# Side-chain replacements in an antibody Fv against a Bacillota transcriptional repressor

The Fv covers a largely helical surface of a Bacillota transcriptional repressor, together with adjoining loops and a short stretch of strand. The patch mixes hydrophobic side chains with polar and charged ones.

Target sequence: MDKNLLLYKKLIKNKGYEFTIQKRILLLEMINANTHLSVKQIYERIKDKNIGLATVYRSLKIFGELGIVKKINVDNINYYEIKIFSGKPLHVHFKCDKCNSIIDVDNLEQDLSYIKLNKKIEEKNDVEIYDVDIMLKGLCSKCKGG

Starting Fv: VH: QVQLQESGPGLVKPSETLSLTCTVSGFTVNDEVWHWVRQAPGKGLEWLGVILGPEFLRYNTPFTSRLTISVDTSKNQFSLKLSSVTAADTAVYYCAREYDDYFDHWGQGTLVTVSS VL: EIVLTQSPDFQSVTPKEKVTITCRASQSIGSSLHWYQQKPDQSPKLLIKHASTLESGIPSRFSGSGSGTDFTLTINSLEAEDAATYYCQQISNARATFGQGTKLEIK

Modelled complex:
């Protein structure tokens, strides 16, 4: 059992939404994908589970409202990704301002540096950090040559 | 107050393109799943296709070569175009909203007659 | 593609009697079967969602049952205003299909 699924169930129920089997299936699929997916890509992954398109889209809207997923718009297409949790490595995204591509820029040394920064902020400001969104903006290798 | 209203020419000549618009109030057109359904006189309901903004589009198989469904966010509308029409395309055309795999809102319907 | 087959195509009924309409799916659709009423020159109106859940504002004389492939719409104690055509509907793989319809008339 993914412990993050229990957290999502709690968040959904605390806001008065029902934690349906359809929401559970959708969350598991997004957790397992561990990347950004469009509505079409999500639907194609779960279409044989008897979940309707409108149900998928409304569930994603609820998950966004609750902070369970984030929405990224690229070329007028919305992509959805599970937000990180306390204790998991951070994913850093880079968006090219010219071509609008979104790239995951991950490595262990970067993740450790962000964890160290978070600890420093926590100590200095007497706060607890359990979620971080990092979006870098600039020009990708393809576009910076132009 | 939610309302769906079909509009377009009631008479279309054979071989021409049937063009209809569904004007939506009470919802943002890119935030809902929309369908077109038609009903020939004295016949049953026939599903034509579904659209979710620019993100998802699917047509009923017999219509794939002739049907175009699109969204206009600036007018809060979605539209249907059916090319190369014949008398068999004479029907009442409905727009509808999908909520949880059923249709909870329907337009009033508009009759389109294909005749010379 | 999932085909929905309704029975009967037509039924002439006496007021206050019980009416049963069936819908059979060509393959299992769980409980994802919905019923609509359509009166002449009107849009379809949702009656029953998810096989058995009554839509808000629909009289309790309407009920639905079934799962898998076999579904039933029941009207207990038919009223004159229930004369209409009834359709079942499902969505699978983002494709909707309807039954061919069942027309009820009052004797």
């Amino acid at each position: 059992m993914d412990k993050n699924l229990l957290l999502y169930k709690k968040l959904i129920k605390n806001k008065g939404y029902e934690f349906t089997i359809q929401k559970r299936i959708l969350l598991l699929e997004m957790i397992n994908a561990n990347t950004h997916l469009s509505v079409k890509q999500i639907y194609e992954r779960i279409k044989d589970k008897n979940i309707g398109l409108a149900t998928v889209y409304r569930s994603l809207k609820i998950f966004g409202e609750l902070g369970i997923v984030k929405k990224i718009n690229v070329d007028n297409i919305n992509y959805y990704e599970i937000k990180i949790f306390s204790g998991k490595p951070l994913h850093v995204h880079f968006k090219c301002d010219k071509c609008n591509s979104i790239i995951d820029v991950d490595n262990l040394e970067q993740d450790l540096s962000y964890i160290k920064l978070n600890k420093k902020i926590e100590e200095k400001n007497d706060v607890e950090i359990y979620d971080v969104d990092i979006m870098l903006k600039g020009l990708c290798s393809k576009c910076k040559g132009g | 107050q939610v309302q769906l209203q079909e509009s377009g020419p009631g008479l279309v000549k054979p071989s021409e393109t049937l063009s209809l618009t569904c004007t939506v109030s009470g919802f943002t057109v890119n935030d809902e799943v929309w369908h077109w359904v038609r009903q020939a006189p004295g016949k049953g309901l026939e599903w034509l296709g579904v659209i979710l903004g620019p993100e998802f589009l699917r047509y009923n198989t017999p219509f794939t070569s002739r049907l175009t469904i699109s969204v206009d966010t600036s007018k809060n509308q979605f539209s249907l175009k059916l090319s190369s029409v014949t008398a068999a395309d004479t029907a009442v055309y409905y727009c509808a909203r999908e909520y949880d795999d059923y249709f909870d809102h329907w337009g009033q319907g508009t009759l389109v007659t294909v005749s010379s | 593609e999932i085909v929905l087959t309704q029975s009967p195509d037509f039924q002439s009924v006496t007021p206050k009697e019980k009416v049963t309409i069936t819908c059979r799916a060509s393959q299992s659709i769980g409980s994802s079967l919905h019923w609509y009423q359509q009166k002449p020159d009107q849009s379809p109106k949702l009656l029953i969602k998810h096989a058995s859940t009554l839509e808000s504002g629909i009289p309790s004389r309407f009920s639905g049952s079934g799962s898998g492939t076999d579904f039933t719409l029941t009207i207990n104690s038919l009223e004159a205003e229930d004369a209409a055509t009834y359709y079942c509907q499902q969505i699978s793989n983002a494709r909707a299909t309807f039954g061919q319809g069942t027309k009820l008339e009052i004797k």

Every structure and every verdict on binding comes from computation, not measurement. Numbering runs sequentially along each chain. Binder residues carry the prefix VH or VL, and unprefixed residues belong to the target. Each variant is built on and compared with the template, the best design so far.

## Asparagine in place of VH Glu55

VH Glu55, in CDR-H2, lies against Asn78 and hydrogen-bonds to its side chain and backbone. With asparagine included, the binder is predicted to underperform the template. The variant yields no reliable pose, but the shorter, neutral side chain may be unable to keep those bonds.

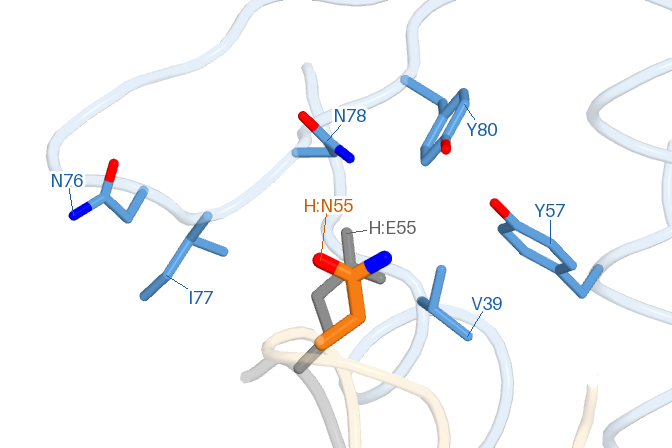
Asparagine (orange) in place of VH Glu55 (gray), with target residues including Tyr57, Asn78 and Tyr80 in blue. In every panel, a dashed line is a polar contact in that particular model; the text counts only contacts that most of the models share.

## Aspartate in place of VH Glu98

VH Glu98, in CDR-H3, rests on Ala54 and hydrogen-bonds to its backbone. Relative to the template, aspartate makes the predicted interaction much stronger, and the replacement is carried forward.

Aspartate only grazes Ala54. VH Tyr99 gains a backbone hydrogen bond to Arg58, which is no longer near the like-charged VH Arg97. The shorter side chain may let the loop settle more favorably, outweighing the loss of two links: the VH Glu32 salt bridge to Arg58 and the VH Glu55 bond to the Asn78 backbone.

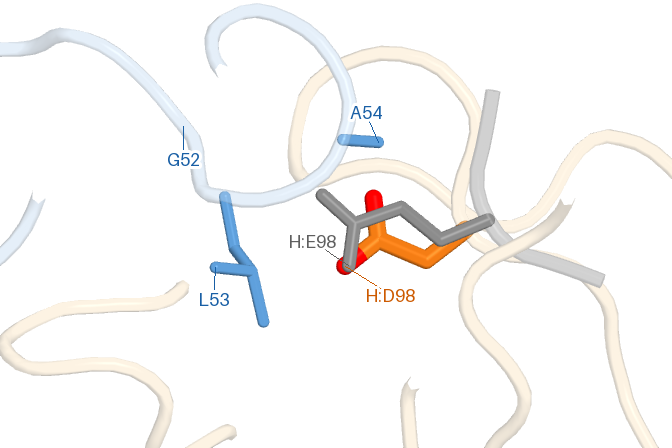
Aspartate in place of VH Glu98, with Gly52, Leu53 and Ala54.

## Tryptophan in place of VH Asp98

VH Asp98 makes only marginal contact with Ala54. With tryptophan introduced, predicted affinity falls sharply. No dependable pose emerges, but all three residues tried here fit the inference that space is tight.

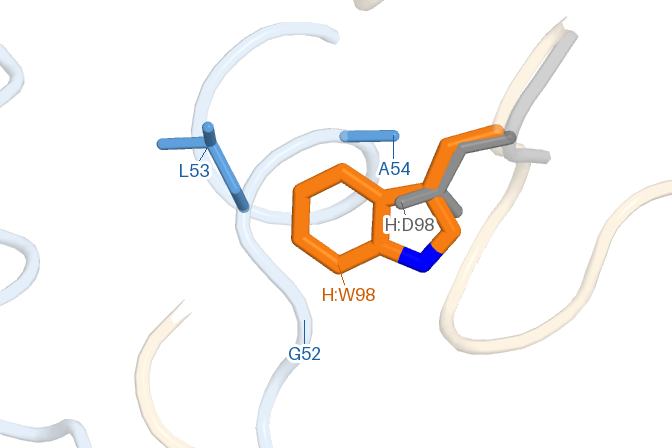
Tryptophan in place of VH Asp98, overlaid on the template's pose, with Gly52, Leu53 and Ala54.

## Tyrosine in place of VH Asn30

VH Asn30, in CDR-H1, just reaches Tyr57. As long as tyrosine is included, the binder is expected to trail the template badly. The ring brushes Tyr57, Asn76 and Asn78, VH Asp31 gains a hydrogen bond to Tyr57, and VH Leu52 takes over from VH Glu55 against Val39. These shifts do not explain so large a loss.

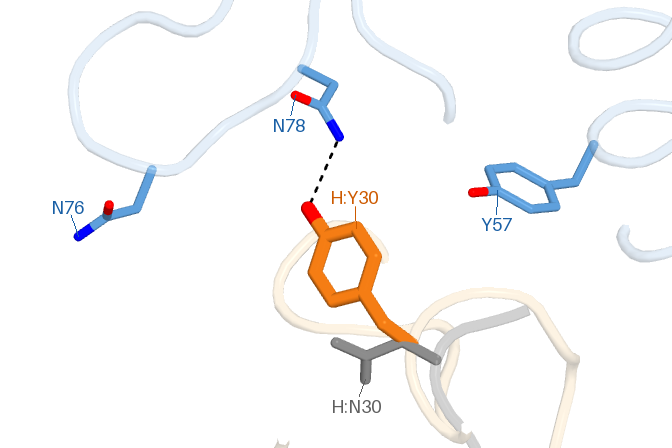
Tyrosine in place of VH Asn30, with Tyr57, Asn76 and Asn78.

## Arginine in place of VH Asp101

VH Asp101, in CDR-H3, lightly touches Gly52 and Leu53. Arginine makes the modelled interaction stronger, and this variant becomes the template.

Arginine lies against Asn50 and Gly52 and hydrogen-bonds to Asn50. Further hydrogen bonds appear from VL Ser32 to Asn50 and from VH Asp31 to Tyr57. A long side chain with a donor-rich tip probably engages a target loop that aspartate hardly reaches.

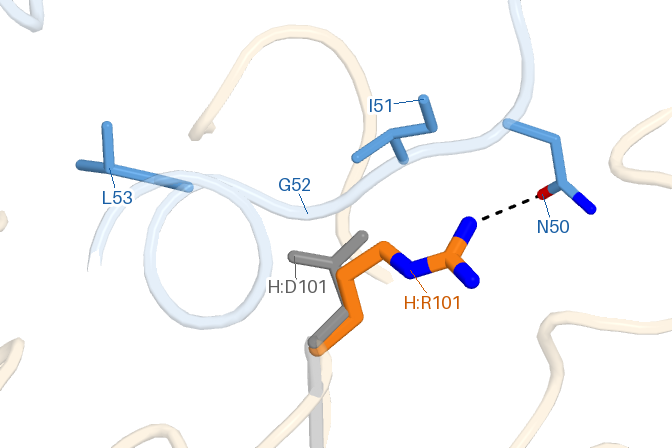
Arginine in place of VH Asp101, with Asn50 through Leu53.

## Asparagine in place of both VH Pro54 and VL Ser32

VH Pro54, in CDR-H2, grazes Asn76, while VL Ser32, in CDR-L1, hydrogen-bonds to Asn50. With both asparagines introduced, predicted affinity rises, and the pair is kept.

VL Asn32 retains the Asn50 bond, and VH Asn54 skims Asn76 and Asn78. Neighboring VH Glu55 gains contact with Tyr57 and a hydrogen bond to Tyr80, while VH Asp31 loses its bond to Tyr57. Removing proline may let CDR-H2 adjust, although neither replacement can be credited alone.

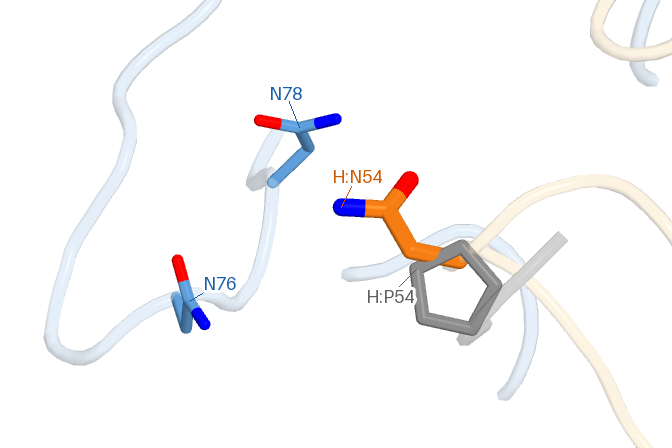
Asparagine in place of VH Pro54, with Asn76 and Asn78.

## Aspartate in place of VH Leu52

VH Leu52, in CDR-H2, sits against Leu53 and Tyr57. With aspartate included, the binder is predicted to fall far short of the template.

Aspartate contacts and hydrogen-bonds to Tyr57 but leaves Leu53, and VH Glu55 loses its packing against Val39 and Tyr57. Salt bridges also shift, with VH Asp31 trading Lys61 for Lys71 and VH Glu32 regaining Arg58. The likely cost is placing a charge on a hydrophobic patch.

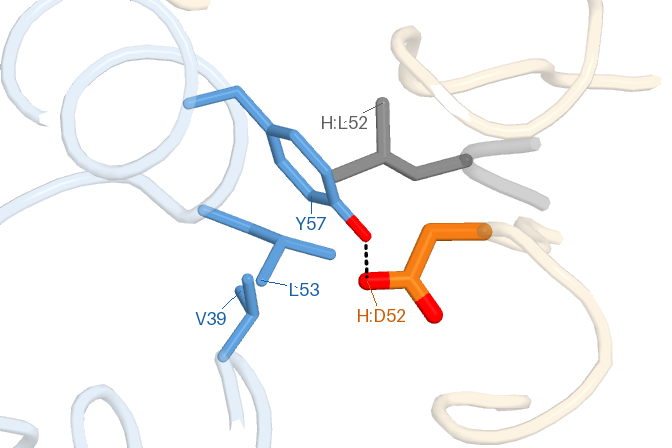
Aspartate in place of VH Leu52, with Val39, Leu53 and Tyr57.

## Tyrosine in place of VH Val33

VH Val33, in CDR-H1, nestles against Leu53 and Ala54. Relative to the template, tyrosine makes the computed interaction much weaker. Its contacts cannot be assigned reliably, but the ring may be too large for the space valine fills.

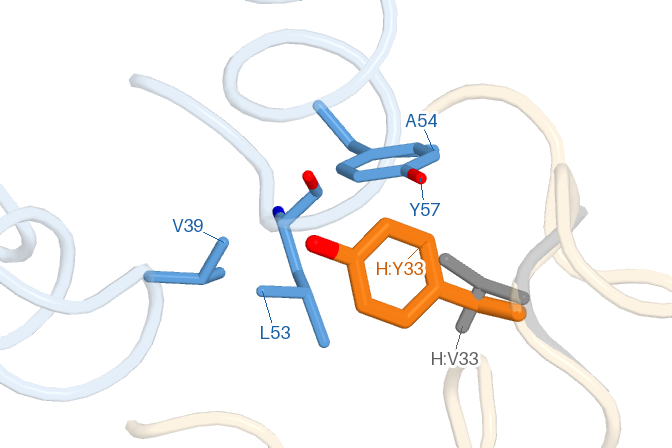
Tyrosine in place of VH Val33, overlaid on the template's pose, with Leu53, Ala54 and Tyr57.

## Tryptophan in place of VH Leu52 and methionine in place of VH Arg101

VH Leu52 contacts Leu53 and Tyr57, while VH Arg101 now spans Asn50, Ile51 and Gly52 and bonds to Asn50. With both replacements introduced, predicted affinity falls.

Tryptophan keeps Tyr57 but exchanges Leu53 for Val39, and methionine retains only Gly52. The VH Asp31 salt bridge to Lys61 and some VH Glu55 packing also disappear. Added bulk in CDR-H2, the missing polar tip in CDR-H3, or both could be responsible.

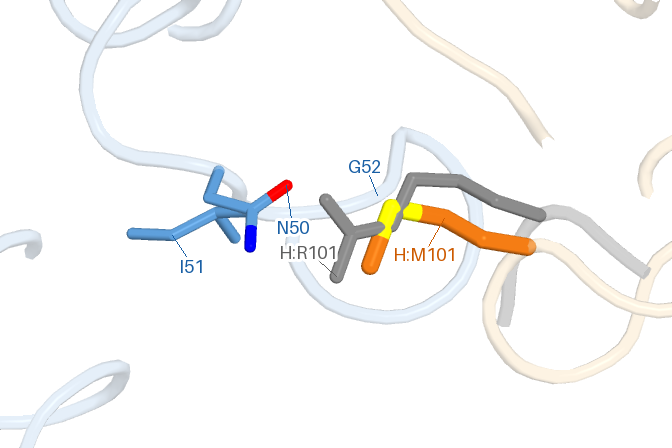
Methionine in place of VH Arg101, with Asn50, Ile51 and Gly52.

## Aspartate in place of VL Asn93

VL Asn93, in CDR-L3, leans on Lys47. With aspartate included, the binder is expected to track the template closely, and the replacement is not kept. Aspartate adds a salt bridge to Lys47 but lies near Glu44, so attraction and repulsion may cancel.

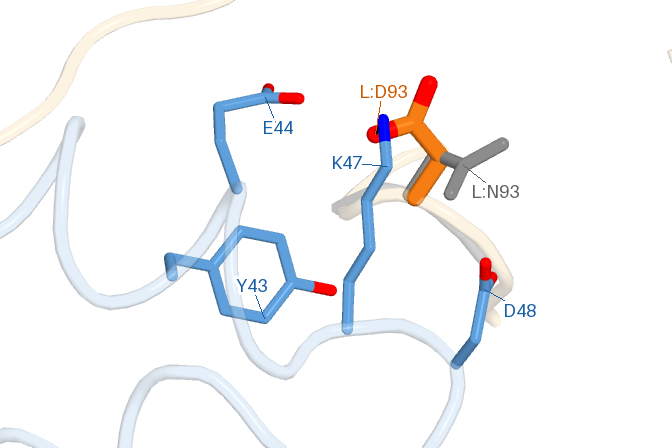
Aspartate in place of VL Asn93, with Glu44, Lys47 and Asp48.

## Serine in place of VH Asp100 and leucine in place of VH Arg101

In CDR-H3, VH Asp100 hydrogen-bonds to Thr55, and VH Arg101 holds the Asn50 loop. Together, the replacements make the predicted interaction much weaker.

Serine only brushes Thr55 and Arg58, leucine keeps just Gly52, and VL Asn32 loses its bond to Asn50. The loss of polar anchoring probably matters, though the share of each replacement is unresolved.

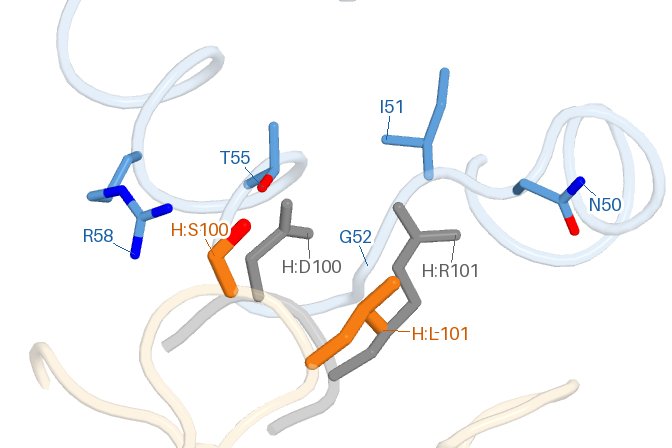
Serine in place of VH Asp100 and leucine in place of VH Arg101, with Asn50, Gly52, Thr55 and Arg58.

## Phenylalanine in place of VL Ala94

VL Ala94, in CDR-L3, rests on Tyr43 and bonds to it through the backbone. With phenylalanine introduced, computed affinity drops steeply.

The ring still meets Tyr43, but the hydrogen bond is gone. VH Phe56 also loses Tyr43, and VH Arg58 loses its salt bridge to Glu44, suggesting that the extra bulk pries this region apart.

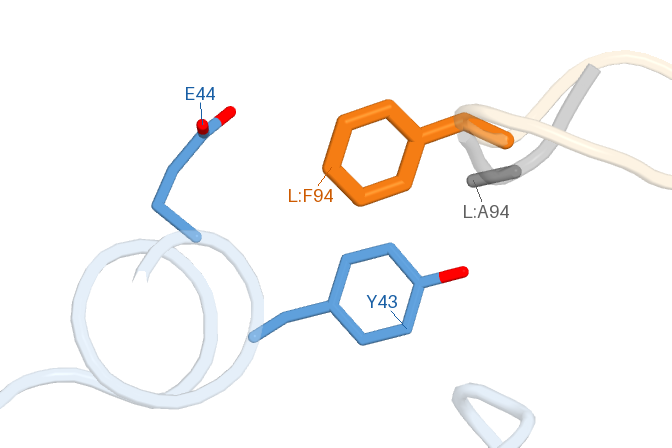
Phenylalanine in place of VL Ala94, with Tyr43 and Glu44.

## Leucine in place of VH Glu55

VH Glu55 now lies against Val39, Tyr57 and Asn78 and hydrogen-bonds to Asn78 and Tyr80. As long as leucine is included, the binder is predicted to underperform the template. Leucine preserves the packing but makes neither bond, which suggests that the carboxylate contributes more than bulk.

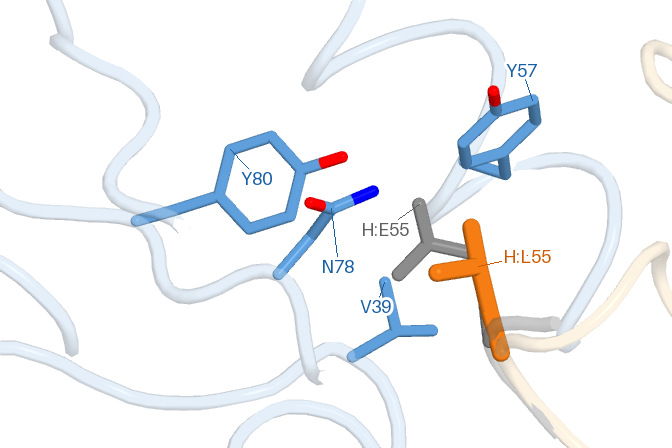
Leucine in place of VH Glu55, with Val39, Tyr57, Asn78 and Tyr80.

## Histidine in place of VH Arg101

VH Arg101 runs along Asn50, Ile51 and Gly52 and hydrogen-bonds to Asn50. Relative to the template, histidine makes the modelled interaction far weaker.

Histidine touches Asn50 and Gly52 and bonds to the Gly52 backbone, but gives up Ile51 and the Asn50 bond. Like aspartate, methionine and leucine, it lacks arginine's combination of reach and hydrogen-bond donors, which this loop appears to favor.

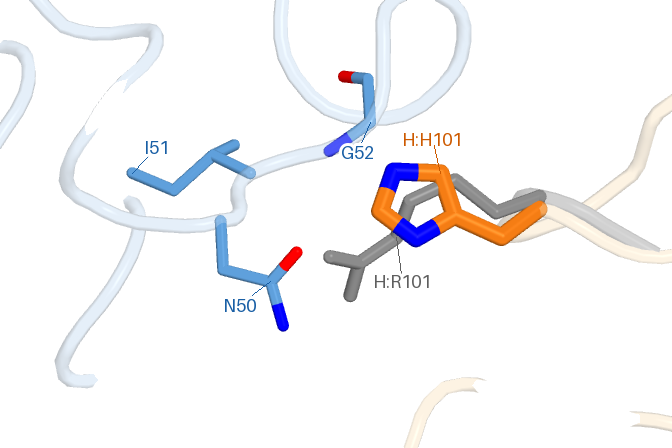
Histidine in place of VH Arg101, with Asn50, Ile51 and Gly52.

## Tyrosine in place of VH Asp31 and valine in place of VH Leu52

VH Asp31, in CDR-H1, forms a salt bridge with Lys61, and VH Leu52 covers Leu53 and Tyr57. With both replacements introduced, predicted affinity falls sharply.

Tyrosine touches Lys61 without pairing with its charge, while valine keeps leucine's partners. The lost salt bridge is a plausible cause, but a looser fit from valine cannot be excluded.

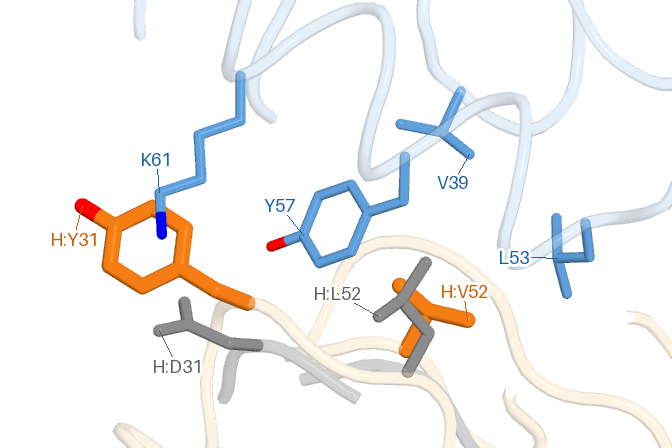
Tyrosine in place of VH Asp31 and valine in place of VH Leu52, with Leu53, Tyr57 and Lys61.

## Threonine in place of VH Asp100

VH Asp100 forms a hydrogen bond with Thr55. With threonine included, the binder is expected to lag far behind the template.

Threonine scarcely reaches Thr55. VH Arg101 gains a bond to the Asn50 backbone, and Arg58 pairs with VH Glu32 but again approaches VH Arg97. Serine also loses the Thr55 bond, so a small hydroxyl seems a poor substitute for this carboxylate.

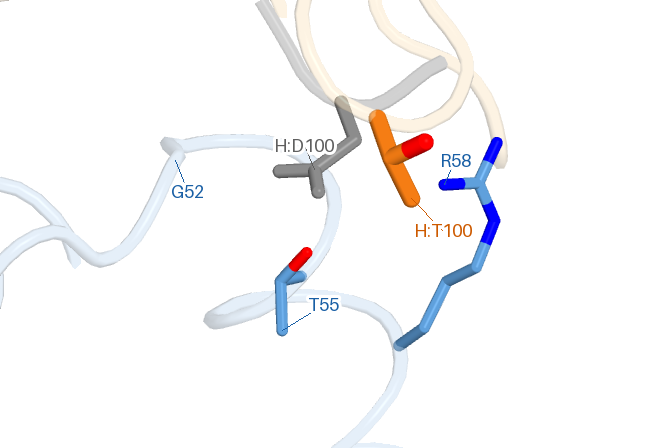
Threonine in place of VH Asp100, with Gly52, Thr55 and Arg58.

## Arginine in place of VH Glu55

VH Glu55 bonds to Asn78 and Tyr80 while resting on Val39 and Tyr57. Arginine makes the predicted interaction weaker than the template's.

It stays against Val39 and Tyr57 and, along with VH Asp31, gains a hydrogen bond to Tyr57, but it abandons Asn78 and Tyr80. Taken with asparagine and leucine, this suggests that those strand residues prefer a long hydrogen-bond acceptor.

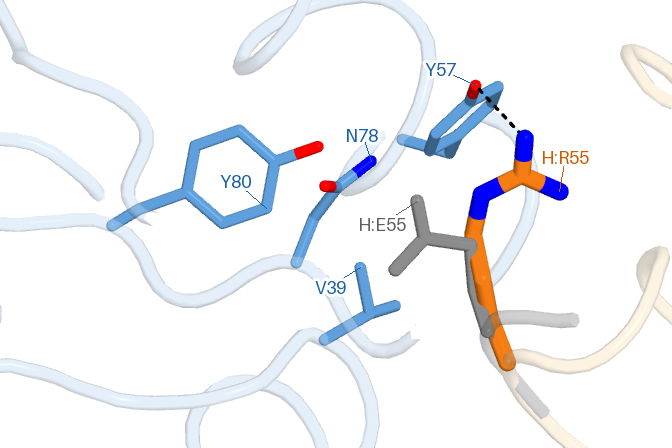
Arginine in place of VH Glu55, with Val39, Tyr57, Asn78 and Tyr80.

## The final design and what the target favors

The best design carries VH Asn54, VH Asp98, VH Arg101 and VL Asn32. Its interface is modelled with confidence, and its predicted binding is far stronger than that of the starting Fv.

Final Fv: VH: QVQLQESGPGLVKPSETLSLTCTVSGFTVNDEVWHWVRQAPGKGLEWLGVILGNEFLRYNTPFTSRLTISVDTSKNQFSLKLSSVTAADTAVYYCARDYDRYFDHWGQGTLVTVSS VL: EIVLTQSPDFQSVTPKEKVTITCRASQSIGSNLHWYQQKPDQSPKLLIKHASTLESGIPSRFSGSGSGTDFTLTINSLEAEDAATYYCQQISNARATFGQGTKLEIK

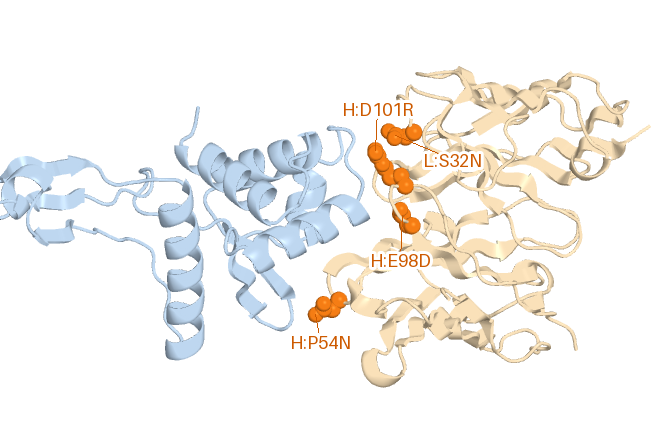
The final complex, with the target pale blue, the binder pale orange and side chains that differ from the start as orange spheres.

The predictions favor moderately sized hydrophobic residues over Leu53, Ala54 and Tyr57, supplied by VH Val33 and VH Leu52. VH Phe56 and VH Tyr99 add aromatic packing, though neither is varied. Compact side chains are preferred at VH Asp98, facing Ala54, and at VL Ala94, facing Tyr43.

Around this center, the models favor matched polar partners: VH Glu55 for Asn78 and Tyr80, VH Asp100 for Thr55, and VH Arg101 for the Asn50 loop. Support for VH Asp31 opposite Lys61, and for VH Asn54 and VL Asn32, comes only from paired replacements. VL position 93 accepts asparagine or aspartate.

The predictions argue against large aromatic residues at VH positions 30, 33 and 98 or VL position 94, against aspartate at VH position 52, and against replacements that keep a polar anchor's packing but give up its hydrogen-bond partners.